Sequence changes in a minibinder against a RelE/ParE family toxin

The target is a type II toxin-antitoxin system RelE/ParE family toxin from Pseudomonadota.

Target sequence: MNAQHAHKLKLILSAMHVAEQADDLRAPASWRLHTLSGRYVGYWSLTVNGNWRVIFKFVGNDIELVDYLDYH

Starting binder sequence: MPRPNGLRVRIKLEFEFEGKTITMNFPATAKNILEVKRELRRILKIVEGDEKARERVEHYLRVMDVALEVYLEIEAANQ

Here is the predicted structure of the unmutated complex.
Amino acid sequence: MNAQHAHKLKLILSAMHVAEQADDLRAPASWRLHTLSGRYVGYWSLTVNGNWRVIFKFVGNDIELVDYLDYH
Amino acid sequence: MPRPNGLRVRIKLEFEFEGKTITMNFPATAKNILEVKRELRRILKIVEGDEKARERVEHYLRVMDVALEVYLEIEAANQ
């Protein structure tokens, strides 16, 4: 994981810690917050960089952060 | 308005080894992240001969390093 990738991940984790709802994660636009389908139905995605994403789900008052995936 | 009682982050790690899915799921705290890092280092020795599992565990160790820095900072600010 390069320094740029680590920095973006820190920003995302910090934002999730204080978020009250999904819309709190909609800025910055470069994160491209959106929902997923298929096996990840019910999950949300944020972009770390082109191929790397943070996948998460709301479970009651918790955000369950699931994975850091390389999407092609 | 700042909310110390906002949504809580849980971290789920998941990888395949010997045809089985290994899962860790825990609340994101500095203490828990440290414990998971120790377990991942132990697991790394077990999966060393499986390239895909080894690379996945190494990836998670790097992610936990970043998460630890974040949660140490958050928890220090809340003291």

All structures and binding outcomes here are computer predictions, and none has been measured.

1. What does R3P do in the binder's N-terminal loop? The prediction is essentially unchanged. R3 lies against target E20 and forms a salt bridge with it, whereas proline has no charge and makes no lasting contact. That ion pair appears dispensable, perhaps because water competes well for charges at the end of a chain. The starting design remains the parent sequence.

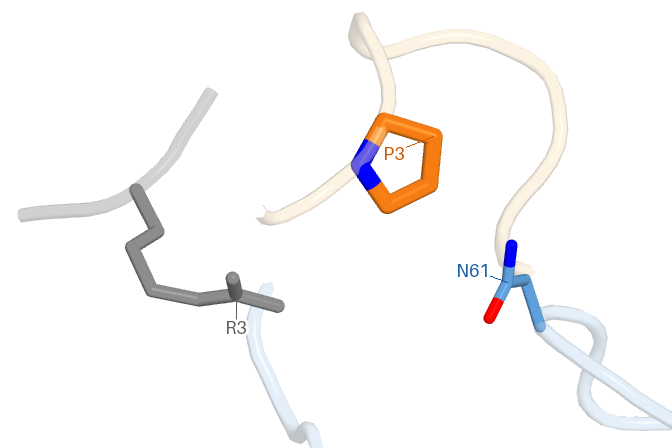
R3P near target N61, with the old binder overlaid on the new pose, the old side chain in gray, the new one in orange and target residues in blue. Each close-up shows one of several predicted models, with close polar atoms joined by dashes; a bond that most other predictions lack is treated as absent in the text.

2. How does R62V, in the binder's second helix, fare? It comes out level in the prediction. Arginine and valine both rest against target M1, so this contact needs neither a long side chain nor a positive charge. The parent sequence keeps R62.

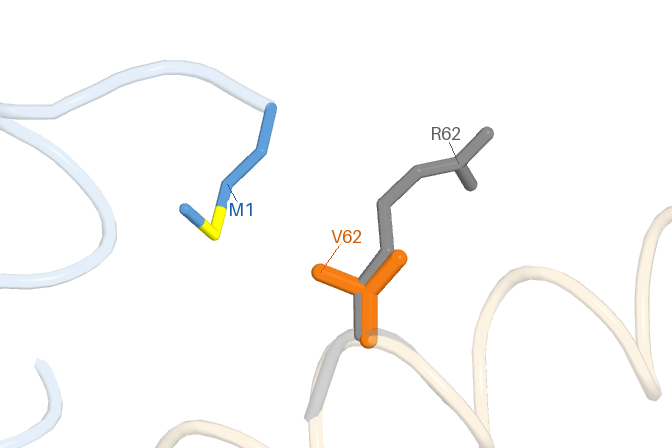
R62V beside target M1.

3. Does I11M, in the binder's first strand, make a difference? The calculation has no clear preference. Isoleucine only grazes target L65, and the longer, more flexible methionine does the same. Exchanging these hydrophobic side chains adds nothing evident to the interface, and I11 stays.

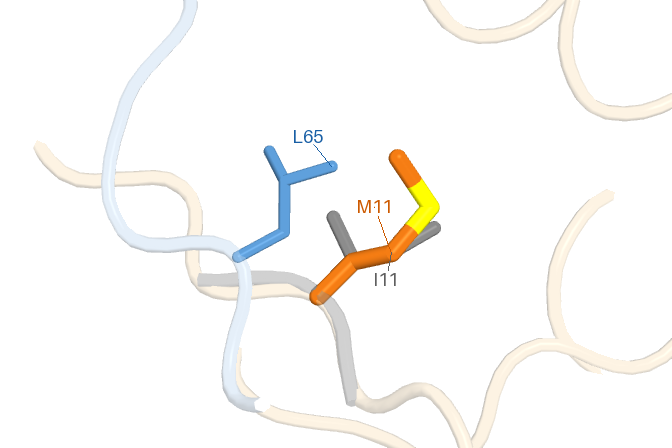
I11M beside target L65.

4. What comes of G6A, in the loop leading into the first strand? This mutant is favored by the calculation. G6 brushes target A19 and N61, while alanine brushes H17 instead, and farther away binder V63 gains contact with target W52. These small shifts do not clearly explain the gain. Alanine allows fewer backbone conformations than glycine, so it may steady the loop. G6A enters the parent sequence.

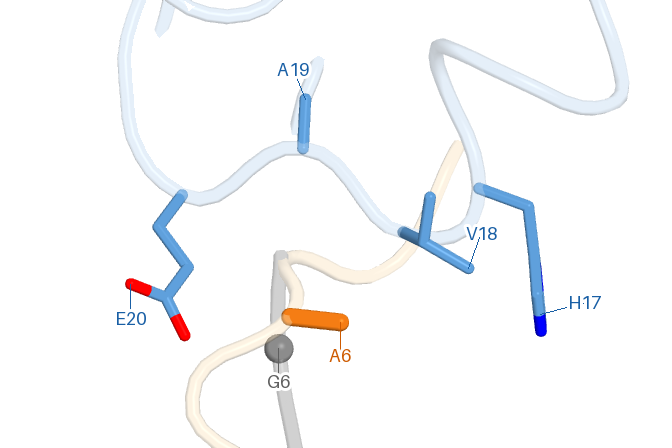
G6A with target H17, V18, A19 and E20.

5. What happens when R56H and Y60K are combined in the second helix? Predicted binding stays about the same. R56 lightly touches target D67, Y68 and L69, and histidine loses that contact. At position 60, a tyrosine lying against D67 gives way to a lysine that forms a salt bridge with it. The effects may cancel, or both may be small, and neither replacement is kept.

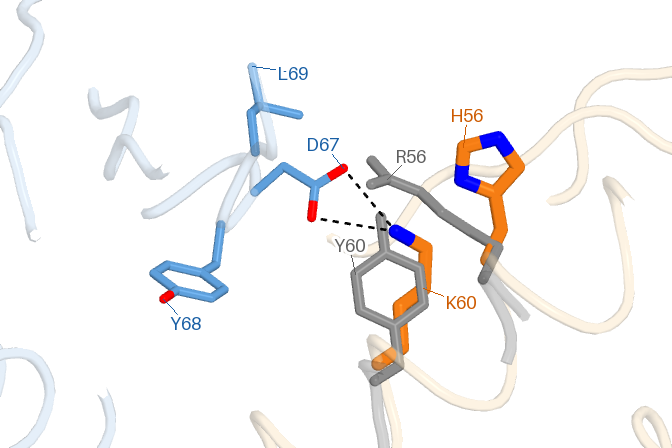
R56H and Y60K with target D67, Y68 and L69.

6. How does the binder respond to R8K in the first strand together with E69H in the second helix? The mutant comes out behind in the prediction. R8 makes backbone hydrogen bonds with target N61 and I63, but K8 retains only the link to I63. H69 still touches target K10 but lacks the negative charge that let glutamate form a salt bridge there. Elsewhere, binder H59 gains target Y68, while binder K12 and V63 lose target V66 and W52, respectively. Weaker strand pairing or the lost ion pair could be responsible, and both replacements are dropped.

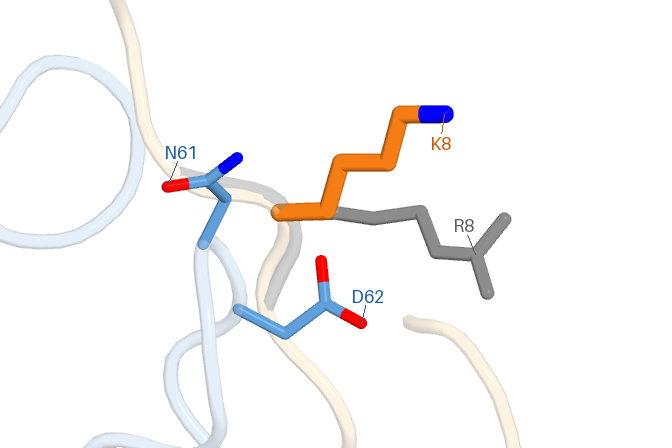
R8K with target N61 and D62.

7. What about E14D in the first strand, paired with R56L in the second helix? Little change in affinity is expected. Neither acidic residue at position 14 engages the target. Leucine at 56 keeps only a glancing touch on target L69, out of arginine's already faint contacts with D67, Y68 and L69. Both sites seem peripheral, and the parent sequence stands.

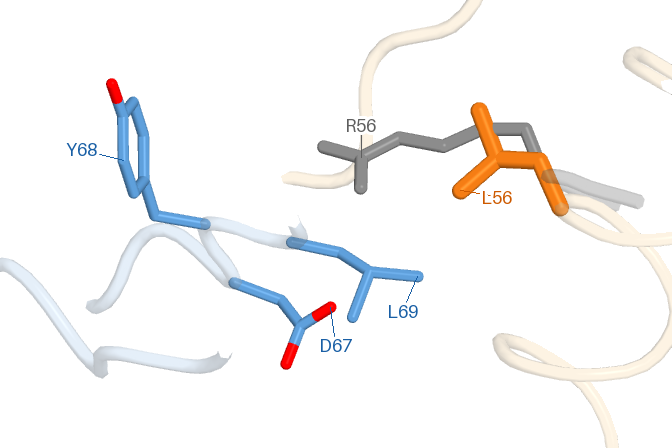
R56L with target D67, Y68 and L69.

8. What is the effect of A67F in the second helix? It is expected to enhance affinity. Alanine scarcely reaches target L13, but the phenylalanine ring nestles among L9 and L13 on a target helix and L65 and Y68 on a target strand. Filling this hydrophobic space probably explains the gain. The surrounding interface also adjusts: binder L7 gains contact with target A19, and binder V9 with H17 and L65, while binder K12, H59 and R62 lose target V66, W52 and M1, respectively. A67F is carried forward alongside G6A.

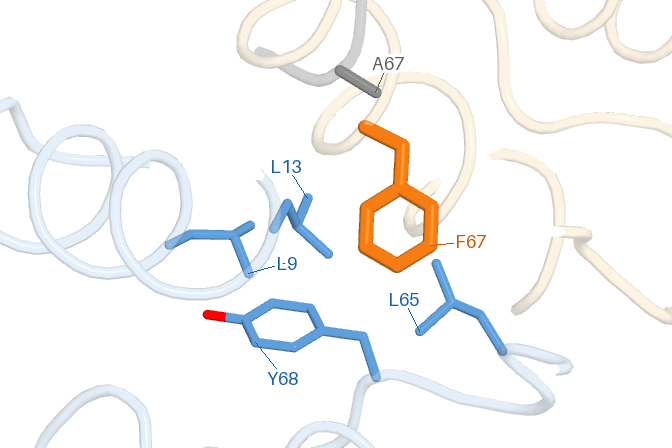
A67F with target L9, L13, L65 and Y68.

9. How do L7F in the N-terminal loop and R10M in the first strand fare together? The pair comes out ahead in the prediction. L7 already sits among target A19, E20, F58, N61 and I63, with a backbone hydrogen bond to A19. Phenylalanine preserves all of this and extends to Q21 and D62, suggesting that the site has room for a broad ring. M10 keeps arginine's contact with target D62 and its backbone hydrogen bonds to I63 and L65, and also lies against E64. This mutant cannot apportion the gain between the replacements, and both join the parent sequence.

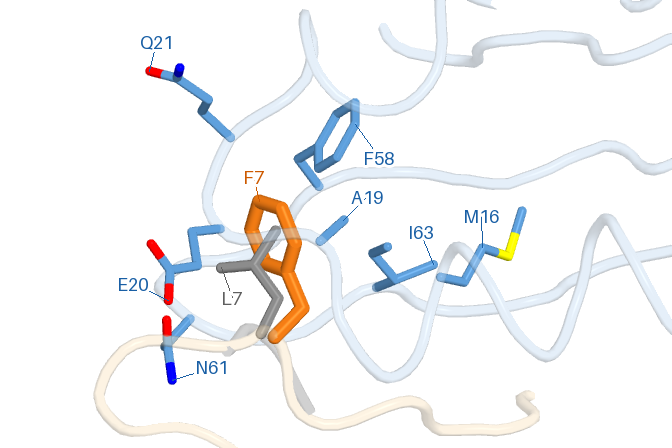
L7F with target M16, A19, E20, Q21, F58, N61 and I63.

10. What follows from N5G in the N-terminal loop plus V63S in the second helix? The combination is disfavored by the calculation. N5 skims target A19, E20 and N61, and glycine skims only E20. Valine at 63 sits against the ring of target Y68, whereas the smaller, polar serine makes only faint contact with it and D67. Binder F67, a helical turn away, also loses target L65. Looser hydrophobic packing is a plausible cause, though a more flexible loop could contribute. Neither replacement is retained.

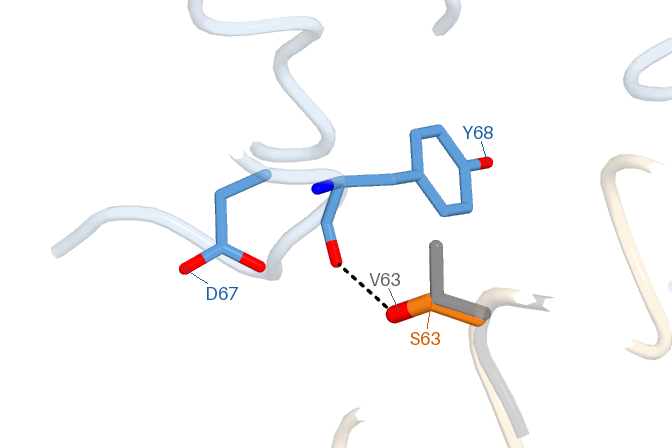
V63S with target D67 and Y68.

11. What if M10R restores the first strand's arginine while Y60F alters the second helix? The result is a draw in the prediction. R10 keeps the backbone hydrogen bonds and the contact with target D62 but gives up E64, and binder R8 loses its contact with D62. Removing the hydroxyl at position 60 leaves a marginal contact with target V66 and adds an equally light one with D67. Methionine at 10 does not appear essential, though the parent sequence is left as it is.

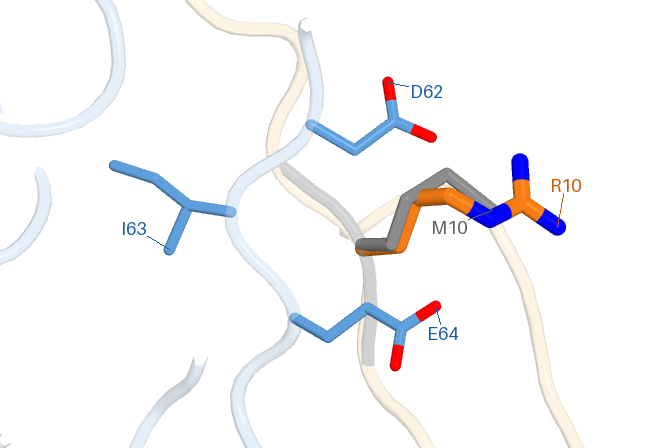
M10R with target D62, I63 and E64.

12. Does reversing a charge in the N-terminal loop with R3E matter? The calculation rates it about equal to the parent sequence. R3 now only just reaches target E20, and glutamate has no persistent contact. A flexible chain end can probably keep the like charges apart, which fits the tolerance of proline here. R3 is retained.

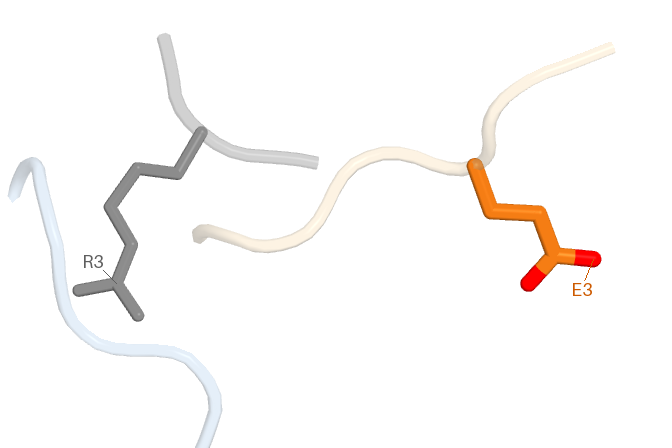
R3E, with the old binder overlaid on the new pose and no target residue close enough to be drawn.

13. How does M10R behave when its partner is E39D, in the first helix? Predicted affinity again holds steady. Position 39 stays clear of the target with either side chain, and R10 once more loses target E64 while keeping D62 and the backbone bonds. Since both mutants that restore arginine match the parent sequence, L7F is the likelier source of the gain in mutant 9, although it is never tested alone. The parent sequence keeps M10 and E39.

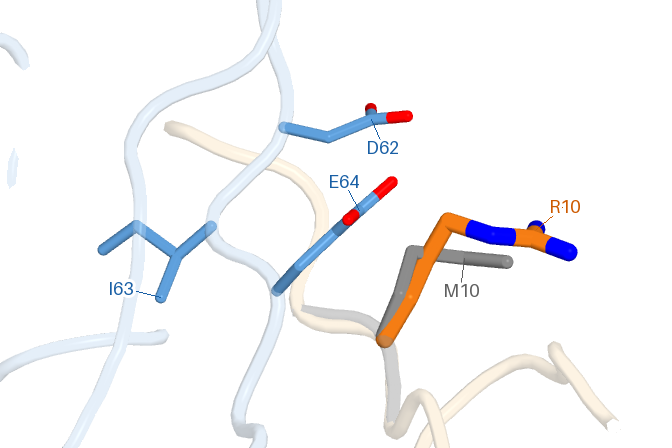
M10R with target D62, I63 and E64.

14. What do K12Q in the first strand and R56F in the second helix bring? They leave the prediction much where it was. Position 12 hydrogen-bonds to target L65 through its backbone, which glutamine does as readily as lysine. In this parent sequence R56 forms a salt bridge with target D67, while phenylalanine finds no stable partner. Together with the histidine and leucine mutants, this suggests that position 56 contributes little. Neither replacement is adopted.

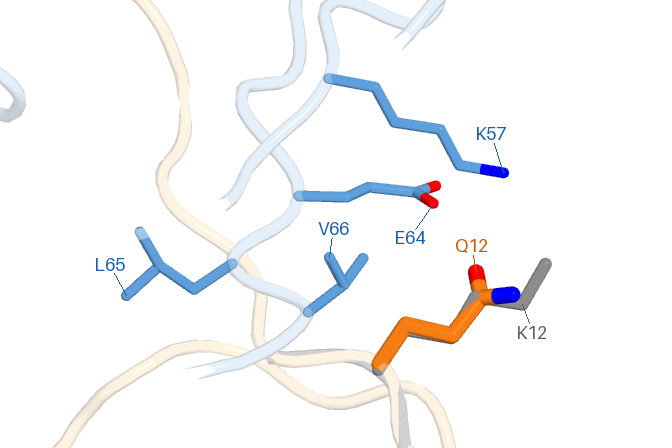
K12Q with target K57, E64, L65 and V66.

15. Where do F7I and V9T, in the N-terminal loop and first strand, take the design? They are expected to reduce affinity sharply. Isoleucine loses the backbone hydrogen bond to target A19 and the whole site around F58 and I63, leaving a faint touch on H17. Threonine, similar to valine in shape but polar, keeps target L65 and loses M16 and H17. Nearby, binder A6 loses target V18, R8 loses its backbone bond to N61, and M10 loses E64. Because leucine and phenylalanine both fit at 7, isoleucine's branching next to the backbone may be the problem, but the new hydroxyl at 9 could also be to blame. Both are discarded.

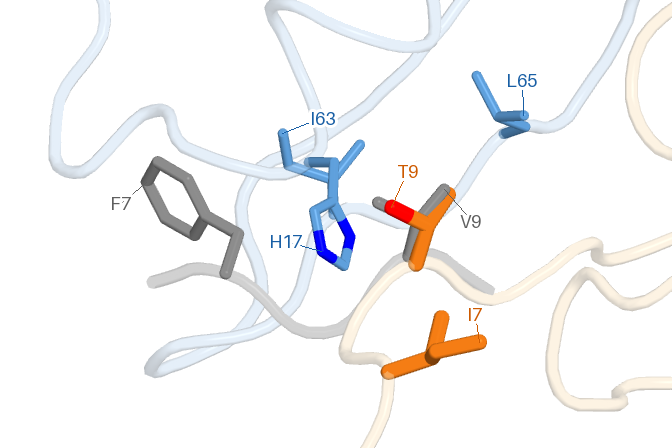
F7I and V9T with target H17, I63 and L65, and the old binder overlaid on the new pose.

16. What does shortening a side chain in the second helix with E69D do? The calculation is indifferent to it. E69 by now only grazes target M1 and A6, and aspartate makes no consistent contact, while binder E73 comes to rest against target K10. Position 69 seems marginal in this parent sequence, and the glutamate stays.

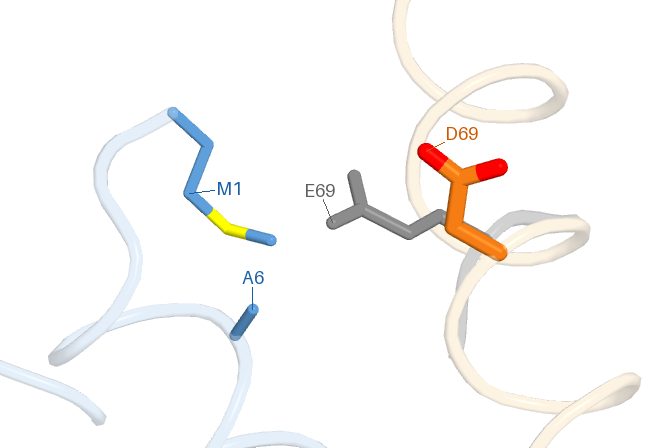
E69D with target M1 and A6.

The best design overall is mutant 9, which carries G6A, L7F, R10M and A67F. It comes out far ahead of the starting design in the prediction, and its interface is modelled with confidence.

Final binder sequence: MPRPNAFRVMIKLEFEFEGKTITMNFPATAKNILEVKRELRRILKIVEGDEKARERVEHYLRVMDVFLEVYLEIEAANQ

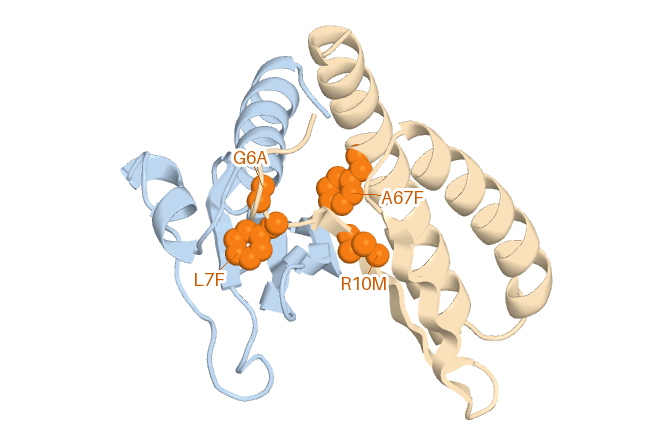
The final complex, with the target in pale blue, the binder in pale orange and the side chains that differ from the start as orange spheres.

What does this target want from a binder? The predictions favor a strand that pairs with the target's own, using the backbone of binder positions 8, 10 and 12 to hydrogen-bond with target N61, I63 and L65. Side chains can vary at 10 and 12, while arginine at 8, which forms a salt bridge with target D62 in the final model, is the safer choice. Just before the strand, they favor alanine over glycine at 6 and a large hydrophobic residue, probably best phenylalanine, at 7, beside target A19, F58 and I63. Valine at 9 covers target M16, H17 and L65.

On the second helix, the clearest predicted preference is for phenylalanine at 67, among target L9, L13, L65 and Y68. Binder V63, V66, V70, Y71 and I74 extend that largely nonpolar face, although the last four are never varied. Peripheral charges at 3, 56 and 62 appear to matter little. The combinations to avoid, according to the predictions, are F7I with V9T above all, then N5G with V63S and R8K with E69H, each of which erodes the modelled strand pairing or hydrophobic packing.